The target is an OB-fold domain-containing protein from Burkholderia pseudomallei, possibly just one domain of it.

Target sequence: MAAQSGGGVVYASTTIFPKHGAAYNVALVSLNEGFRMMSTIVTDSADALAPGTPVQVDFDETDGMPRVIFRPLS

The site is a largely hydrophobic stretch of β-strands with charged residues along its edges and in nearby loops. The binder is a nanobody, numbered sequentially along its chain.

Starting design: QVQLQESGGGLVQAGGSLRLSCAASGRSIIILGMGWYRQAPGKERELVATIFSDGITDYADSVRGRFTIARDNAKNTVYLQMNSLNPEDTAVYYCNALLVRGGGRRPVFYWGQGTQVTVSS

A model of the two together, with the target as the first chain:
């Protein structure tokens, strides 16, 4: 993967509503390097999920294992 | 504990077709999206096609109109129908999934081990 800057924009995003449990965001991010990738966008604001919203890669951890996510730029 | 198993690769002549399959297995999984990446020798891995669990699809420009991604929700399986293949499509194709284990956990990526597609002229 060639996400050298870690920056990009939301290309598409949707919410998945499982039969049980919480809803989840899934998104395609168009990276500044010209590639798209599937990920999730972590935000408190539905407006931040609009196509074209600038985002930056971040990492969180589950059970000590890093997970790739994206966050909106302020 | 979660596994992605690809199948359907092989050798095919230019102009031909192949269908790749990828099945996700695991206990209590919620699939958010699945897709296919490919990596040709000397190149970086690139996204080929993606399908979200609500049916939204996307394709790389180089395959649009020739490849079709589809999902069998009952089997947690994604398919890539590849038509009008040319030698530039030669690569290892990797299945990818973004999924949640054990309800309420954060989504995590999983990758298959890859399947070779070789298109001869």
């Amino acid at each position: 993967m060639a996400a050298q800057s870690g920056g990009g924009v939301v290309y598409a995003s949707t919410t998945i509503f499982p039969k049980h449990g919480a809803a989840y965001n899934v998104a395609l991010v168009s990276l500044n390097e010209g590639f798209r990738m599937m990920s999730t966008i972590v935000t408190d604001s539905a407006d931040a999920l609009a196509p074209g919203t600038p985002v930056q890669v971040d990492f969180d951890e589950t059970d000590g294992m890093p997970r790739v996510i994206f966050r909106p730029l302020s | 504990q979660v596994q992605l198993q690809e199948s359907g690769g092989g050798l095919v002549q230019a102009g031909g077709s192949l269908r790749l399959s990828c099945a996700a297995s695991g206990r209590s999984i919620i699939i958010l999206g699945m897709g296919w990446y490919r990596q040709a020798p000397g190149k970086e891995r690139e996204l080929v096609a993606t399908i979200f669990s609500d049916g939204i699809t996307d394709y790389a420009d180089s395959v649009r109109g020739r490849f079709t991604i589809a999902r069998d929700n009952a089997k947690n399986t994604v398919y890539l129908q590849m038509n009008s293949l040319n030698p530039e499509d030669t690569a290892v194709y990797y299945c990818n999934a973004l999924l949640v284990r054990g309800g309420g956990r954060r989504p995590v990526f999983y990758w298959g081990q890859g399947t070779q597609v070789t298109v001869s002229s």

All structures and outcomes here are computed predictions, not measurements.

## Trial 1: D58→F

D58 in the binder's CDR2 lies against target Y11 and L28 and forms a salt bridge with R36. The predicted effect of D58→F is favorable for binding, and it joins the working design. The ring keeps Y11 and L28 and adds A12, while binder L47 reaches L28. Covering this nonpolar patch apparently outweighs losing both the salt bridge and binder Y59's backbone hydrogen bond to R36.

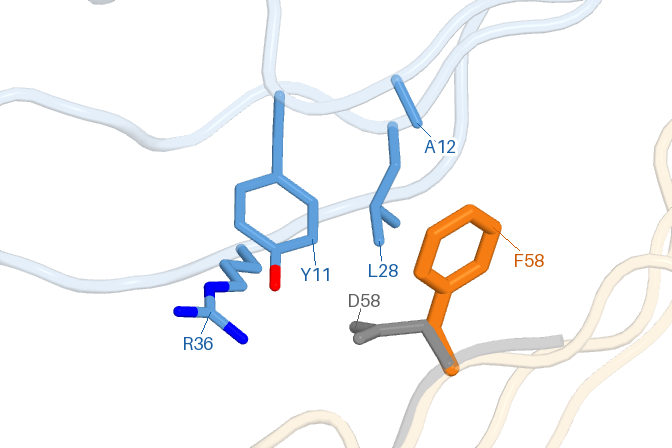
D58→F with target Y11, A12, L28 and R36 in blue, the old side chain in gray and the new in orange. Here and below, any dashes link polar atoms that lie close in one sampled model; the text follows the consensus of the predictions, so the two can differ.

## Trial 2: F52→I

F52 in CDR2 spans target T14, V26, A27, L28 and M38. Set against the working design, F52→I is predicted to be far inferior. No reliable pose emerges. Isoleucine is hydrophobic too, but probably cannot cover what a flat ring does.

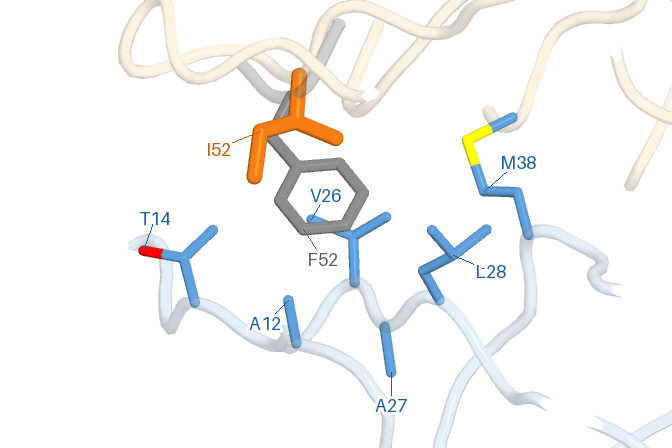
F52→I beside target T14, V26, A27, L28 and M38.

## Trial 3: D54→N

D54 in CDR2 hydrogen-bonds to target T14 and rests against T14 and I16. For D54→N, the predicted result is parity with the working design, so D54 stays. Asparagine keeps the hydrogen bond and the I16 contact, suggesting the charge is dispensable.

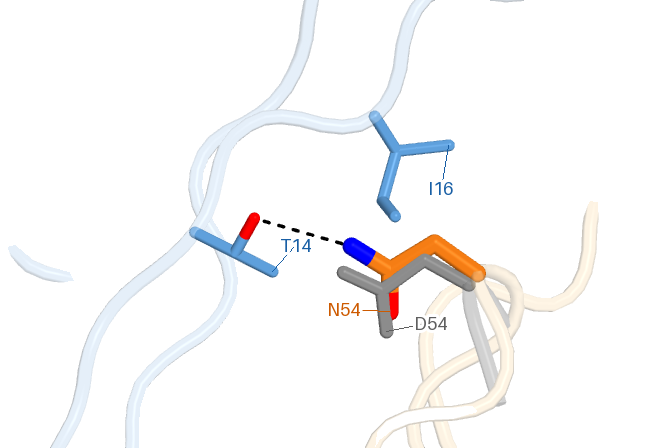
D54→N beside target T14 and I16.

## Trial 4: L32→E and M34→E

In CDR1, L32 sits against target I16, Y24 and V26, while M34 grazes M38. With both mutated to glutamate, the binder is expected to engage far less tightly. The model cannot place it with confidence. Burying carboxylates against a nonpolar surface is probably costly, though the two effects cannot be separated.

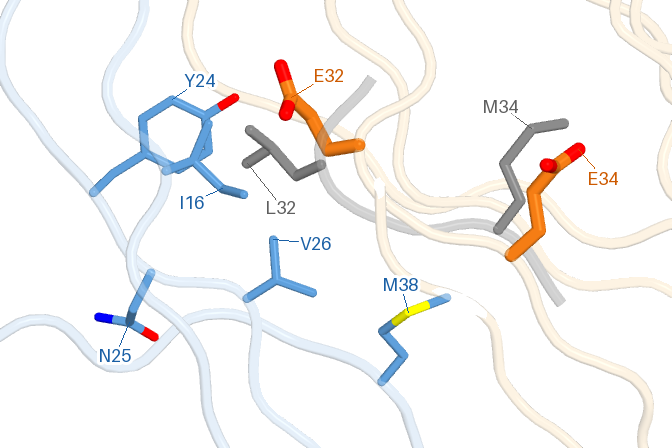
L32→E and M34→E near target I16, Y24, V26 and M38.

## Trial 5: L32→P

L32→P changes only the leucine touching target I16, Y24 and V26. The predicted effect is strongly unfavorable, again without a dependable pose. Proline has less reach and restricts the backbone, either of which could spoil the fit.

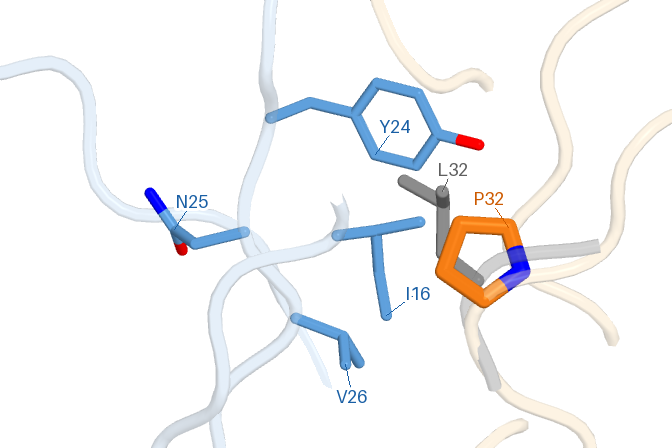
L32→P beside target I16, Y24 and V26.

## Trial 6: N96→L

N96 in CDR3 only brushes target M38. The N96→L variant's computed binding is inferior to the working design's. Leucine does settle against M38, and binder Y37 gains a hydrogen bond to the backbone of target R36, but binder L47 loses L28. These contacts do not clearly explain the loss.

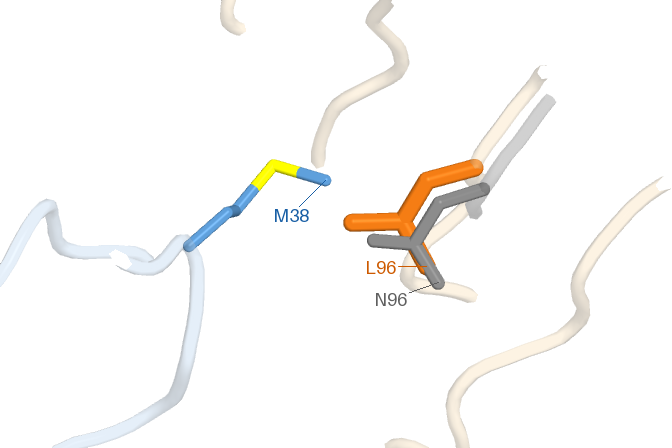
N96→L beside target M38.

## Trial 7: V108→H

V108 in CDR3 makes slight contact with target M65. For V108→H, the prediction is a gain in binding, and the mutation is carried forward. Histidine hydrogen-bonds to target D63 and lies against M65 and R67. A ring offering both surface and polar nitrogens seems well suited to this mixed edge.

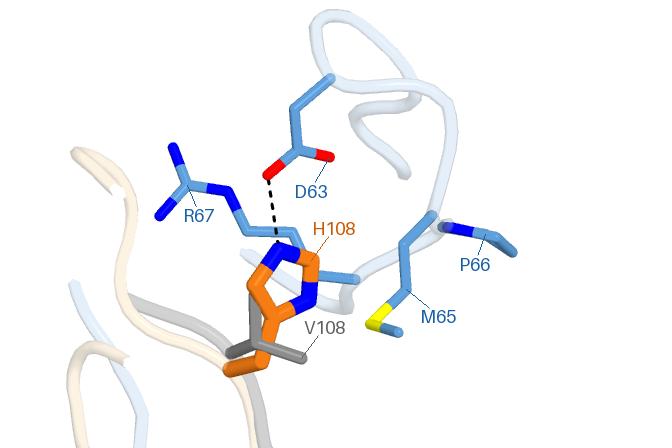
V108→H beside target D63, M65 and R67.

## Trial 8: L32→P and V100→L

Binder L32 touches target I16, Y24 and V26, and V100 in CDR3 touches Y24. The binder bearing L32→P and V100→L is predicted to engage much less tightly than the working design. L100 keeps Y24, and P32 keeps Y24 and V26 but loses I16. Nearby contacts rearrange, with binder F52 losing M38 and S53 losing I16. Given trial 5, proline is the likely cause, and V100→L cannot be judged separately.

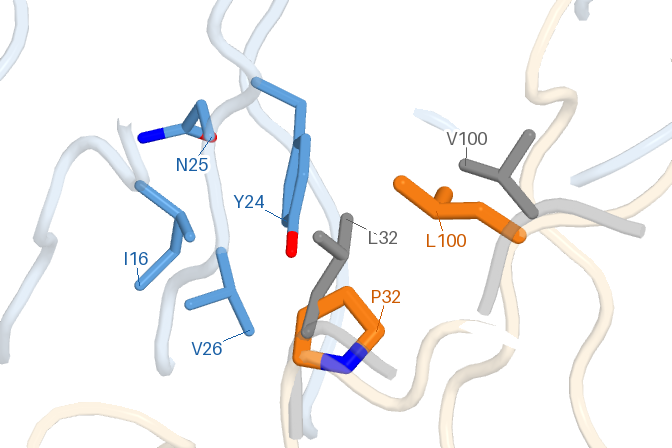
L32→P and V100→L near target I16, Y24 and V26.

## Trial 9: D54→N

D54, still hydrogen-bonded to target T14 and touching I16, is mutated again, now with H108 present. The predicted effect is neutral, and the working design is unchanged. N54 preserves the hydrogen bond and the I16 contact, which likely suffices.

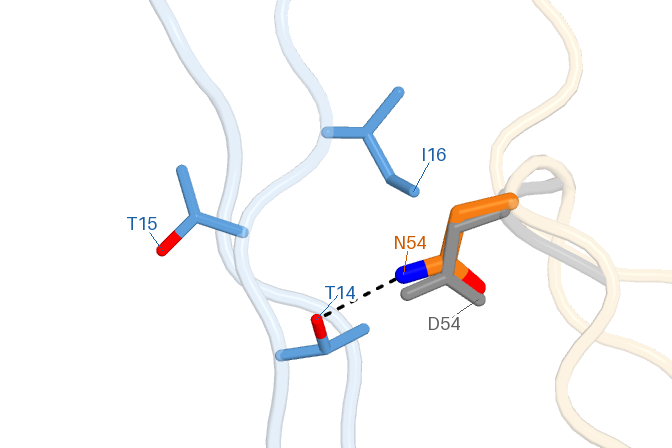
D54→N near target T14, T15 and I16.

## Trial 10: F52→L

Binder F52 currently covers target T14, V26, A27 and M38. Against the working design, F52→L is modelled as inferior in binding. Leucine holds all of these but A27, while binder D54 loses I16 and F58 trades A12 for R36. The drop is smaller than with isoleucine, perhaps because leucine branches farther out, as phenylalanine does.

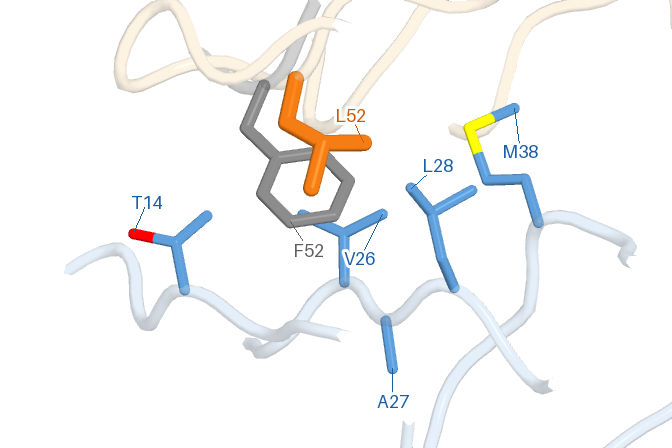
F52→L beside target T14, V26, A27 and M38.

## Trial 11: F52→N

F52→N replaces the same ring over target T14, V26, A27 and M38 with an amide. The predicted result is a large loss in binding. No trustworthy pose is found. Asparagine is probably both too small and too polar for this patch.

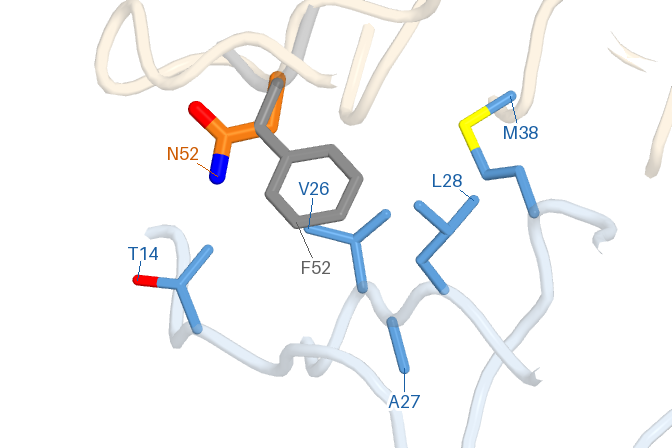
F52→N laid onto the earlier design's pose, with target T14, V26, A27, L28 and M38.

## Trial 12: F58→W and L98→Y

Binder F58 contacts target Y11, A12 and L28, and L98 in CDR3 contacts V26, M38 and S39. With F58→W and L98→Y, the binder is expected to engage far less tightly. Y98 keeps its neighbors and adds a hydrogen bond to T40, but W58 loses A12. Binder L32 also loses V26, and Y37 its hydrogen bond to the M38 backbone. The extra bulk may crowd the interface, though neither mutation is isolated.

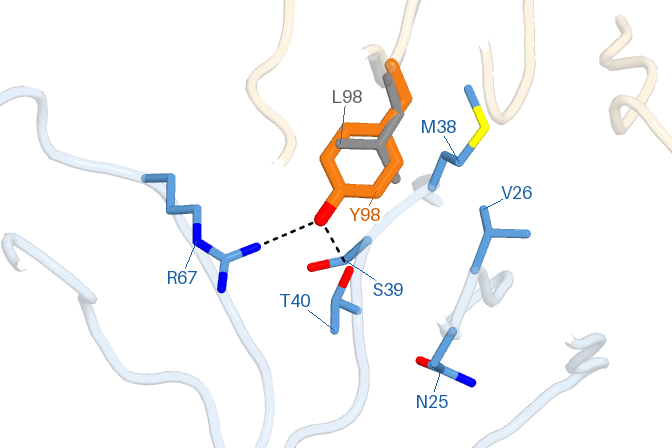
L98→Y near target V26, M38, S39 and T40.

## Trial 13: H108→S

Binder H108 hydrogen-bonds to target D63 and rests on M65 and R67. The computed effect of H108→S is unfavorable for binding. Serine gives up these contacts and merely skims T62. As with valine, the side chain seems too short to do histidine's job.

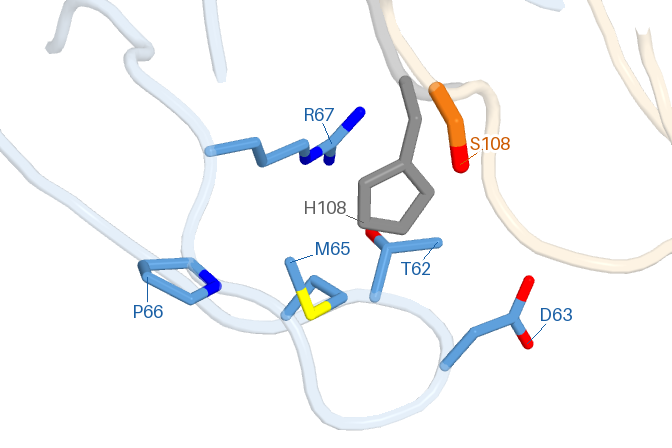
H108→S near target T62, D63, M65 and R67.

## Trial 14: S53→G and F109→S

S53 in CDR2 touches target I16, and F109 in CDR3 lies on M38 and S39. The variant with S53→G and F109→S is predicted to bind better and becomes the working design. G53 hardly reaches I16, and S109 has no lasting target contact, so the contacts do not explain the gain. Relief of strain is possible, but neither mutation can be credited alone.

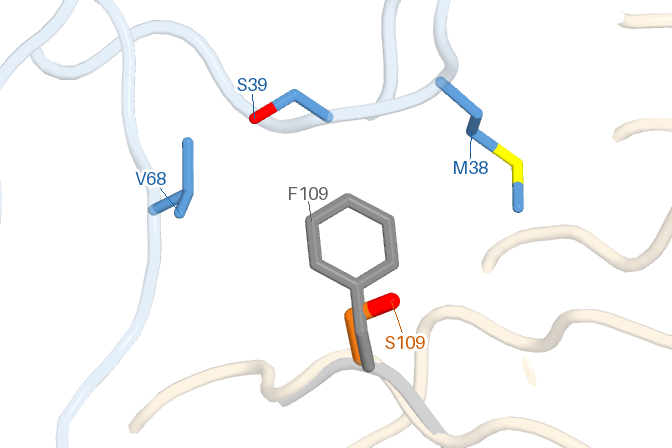
F109→S near target M38, S39 and V68.

## Trial 15: D54→N

D54 still contacts target T14 and I16, now with glycine as its neighbor in the binder. The prediction for D54→N is again parity, so it is not adopted. The hydrogen bond to T14 survives, and it appears to matter little which group makes it.

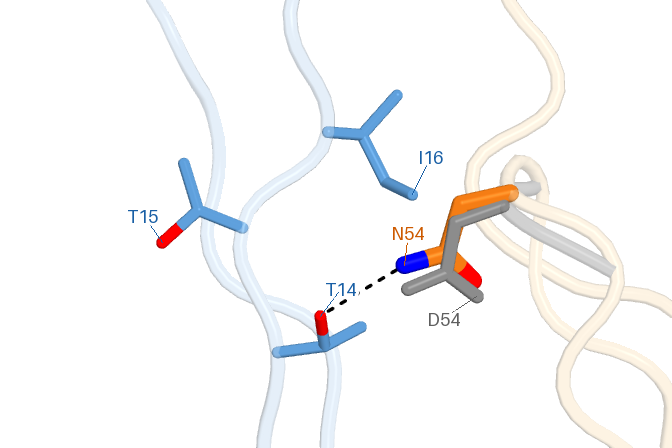
D54→N beside target T14, T15 and I16.

## Trial 16: Y110→W

Y110 in CDR3 leans on target M65. The binder bearing Y110→W is predicted to engage far less tightly than the working design. Its pose becomes uncertain. The larger indole may not fit, or may disturb CDR3 itself.

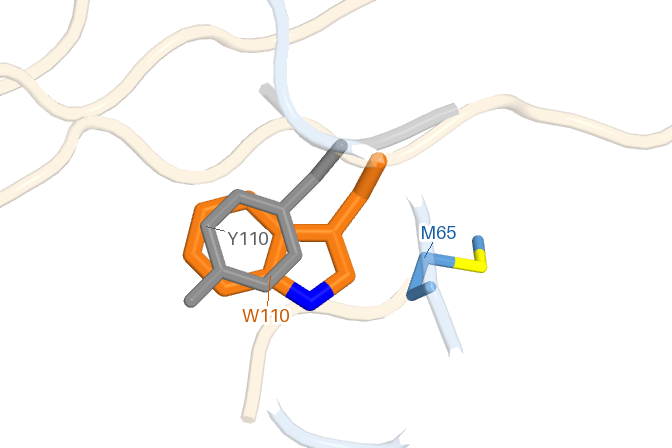
Y110→W beside target M65.

## Trial 17: R105→W

R105 in CDR3 is only just within reach of target Y24. The predicted effect of R105→W is neutral, and arginine stays. A backbone hydrogen bond to Y24 appears, and binder F52 picks up target S13. Neither directly involves the new side chain, which suggests this position is peripheral.

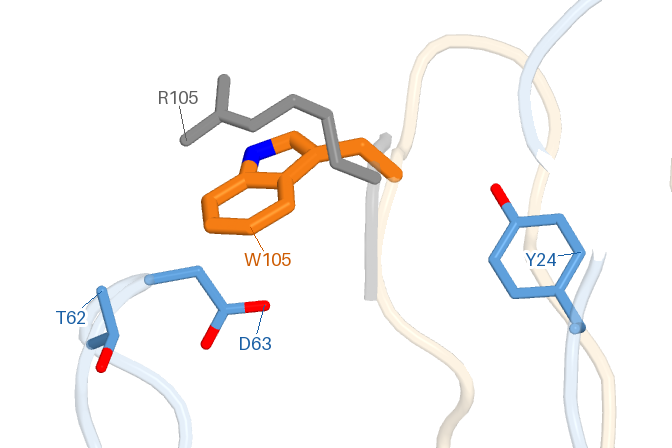
R105→W near target Y24, T62 and D63.

## Trial 18: G33→L

G33 in CDR1 has marginal contact with target M38. Compared with the working design, G33→L is far inferior in predicted binding. Leucine reaches V26, but the binder shifts, with F52 losing A27 and D54 its packing against T14 and I16. There is probably no room for so large a side chain.

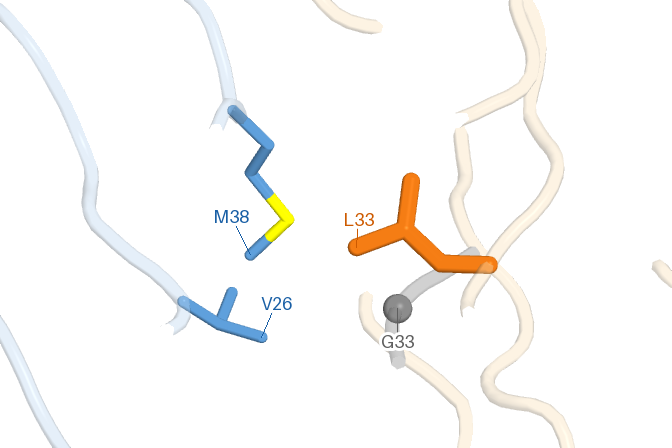
G33→L near target V26 and M38.

## The resulting design

The best design overall carries S53→G, D58→F, V108→H and F109→S. It is predicted to bind far better than the start, with a confidently modelled interface.

Final sequence: QVQLQESGGGLVQAGGSLRLSCAASGRSIIILGMGWYRQAPGKERELVATIFGDGITFYADSVRGRFTIARDNAKNTVYLQMNSLNPEDTAVYYCNALLVRGGGRRPHSYWGQGTQVTVSS

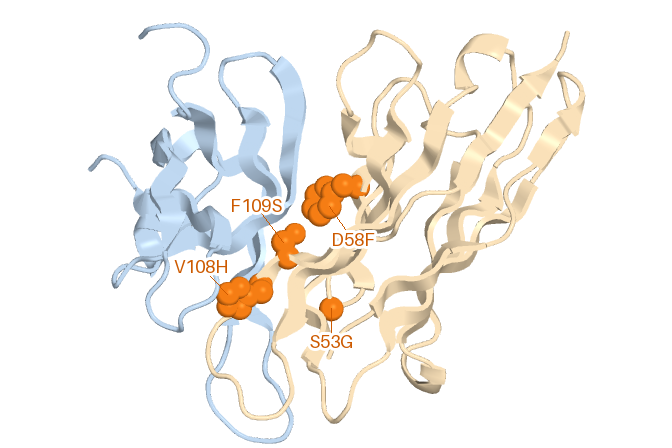
The final complex, with the target in pale blue, the binder in pale orange and side chains differing from the start as orange spheres.

## What this target wants

The predictions favor close-fitting hydrophobic side chains over the target's strands. Binder F52 covers the area around V26, A27 and M38, and every replacement tried does worse. L32 fits among target I16, Y24 and V26, with L98 alongside on V26 and M38. At binder position 58, phenylalanine against Y11, A12 and L28 is preferred to a salt bridge.

At the edges, they favor polar groups that reach a partner: histidine at binder position 108 for target D63, and either aspartate or asparagine at 54 for T14. Binder R106 pairs with target D60, though it is never varied. Small residues at 53 and 109 are favored as a pair.

The predictions argue against proline at 32, glutamates at 32 and 34 together, leucine at 33 or 96, tryptophan at 110, and enlarging 58 and 98 together. A new contact is no guarantee of better predicted binding, especially when it comes at the expense of existing ones.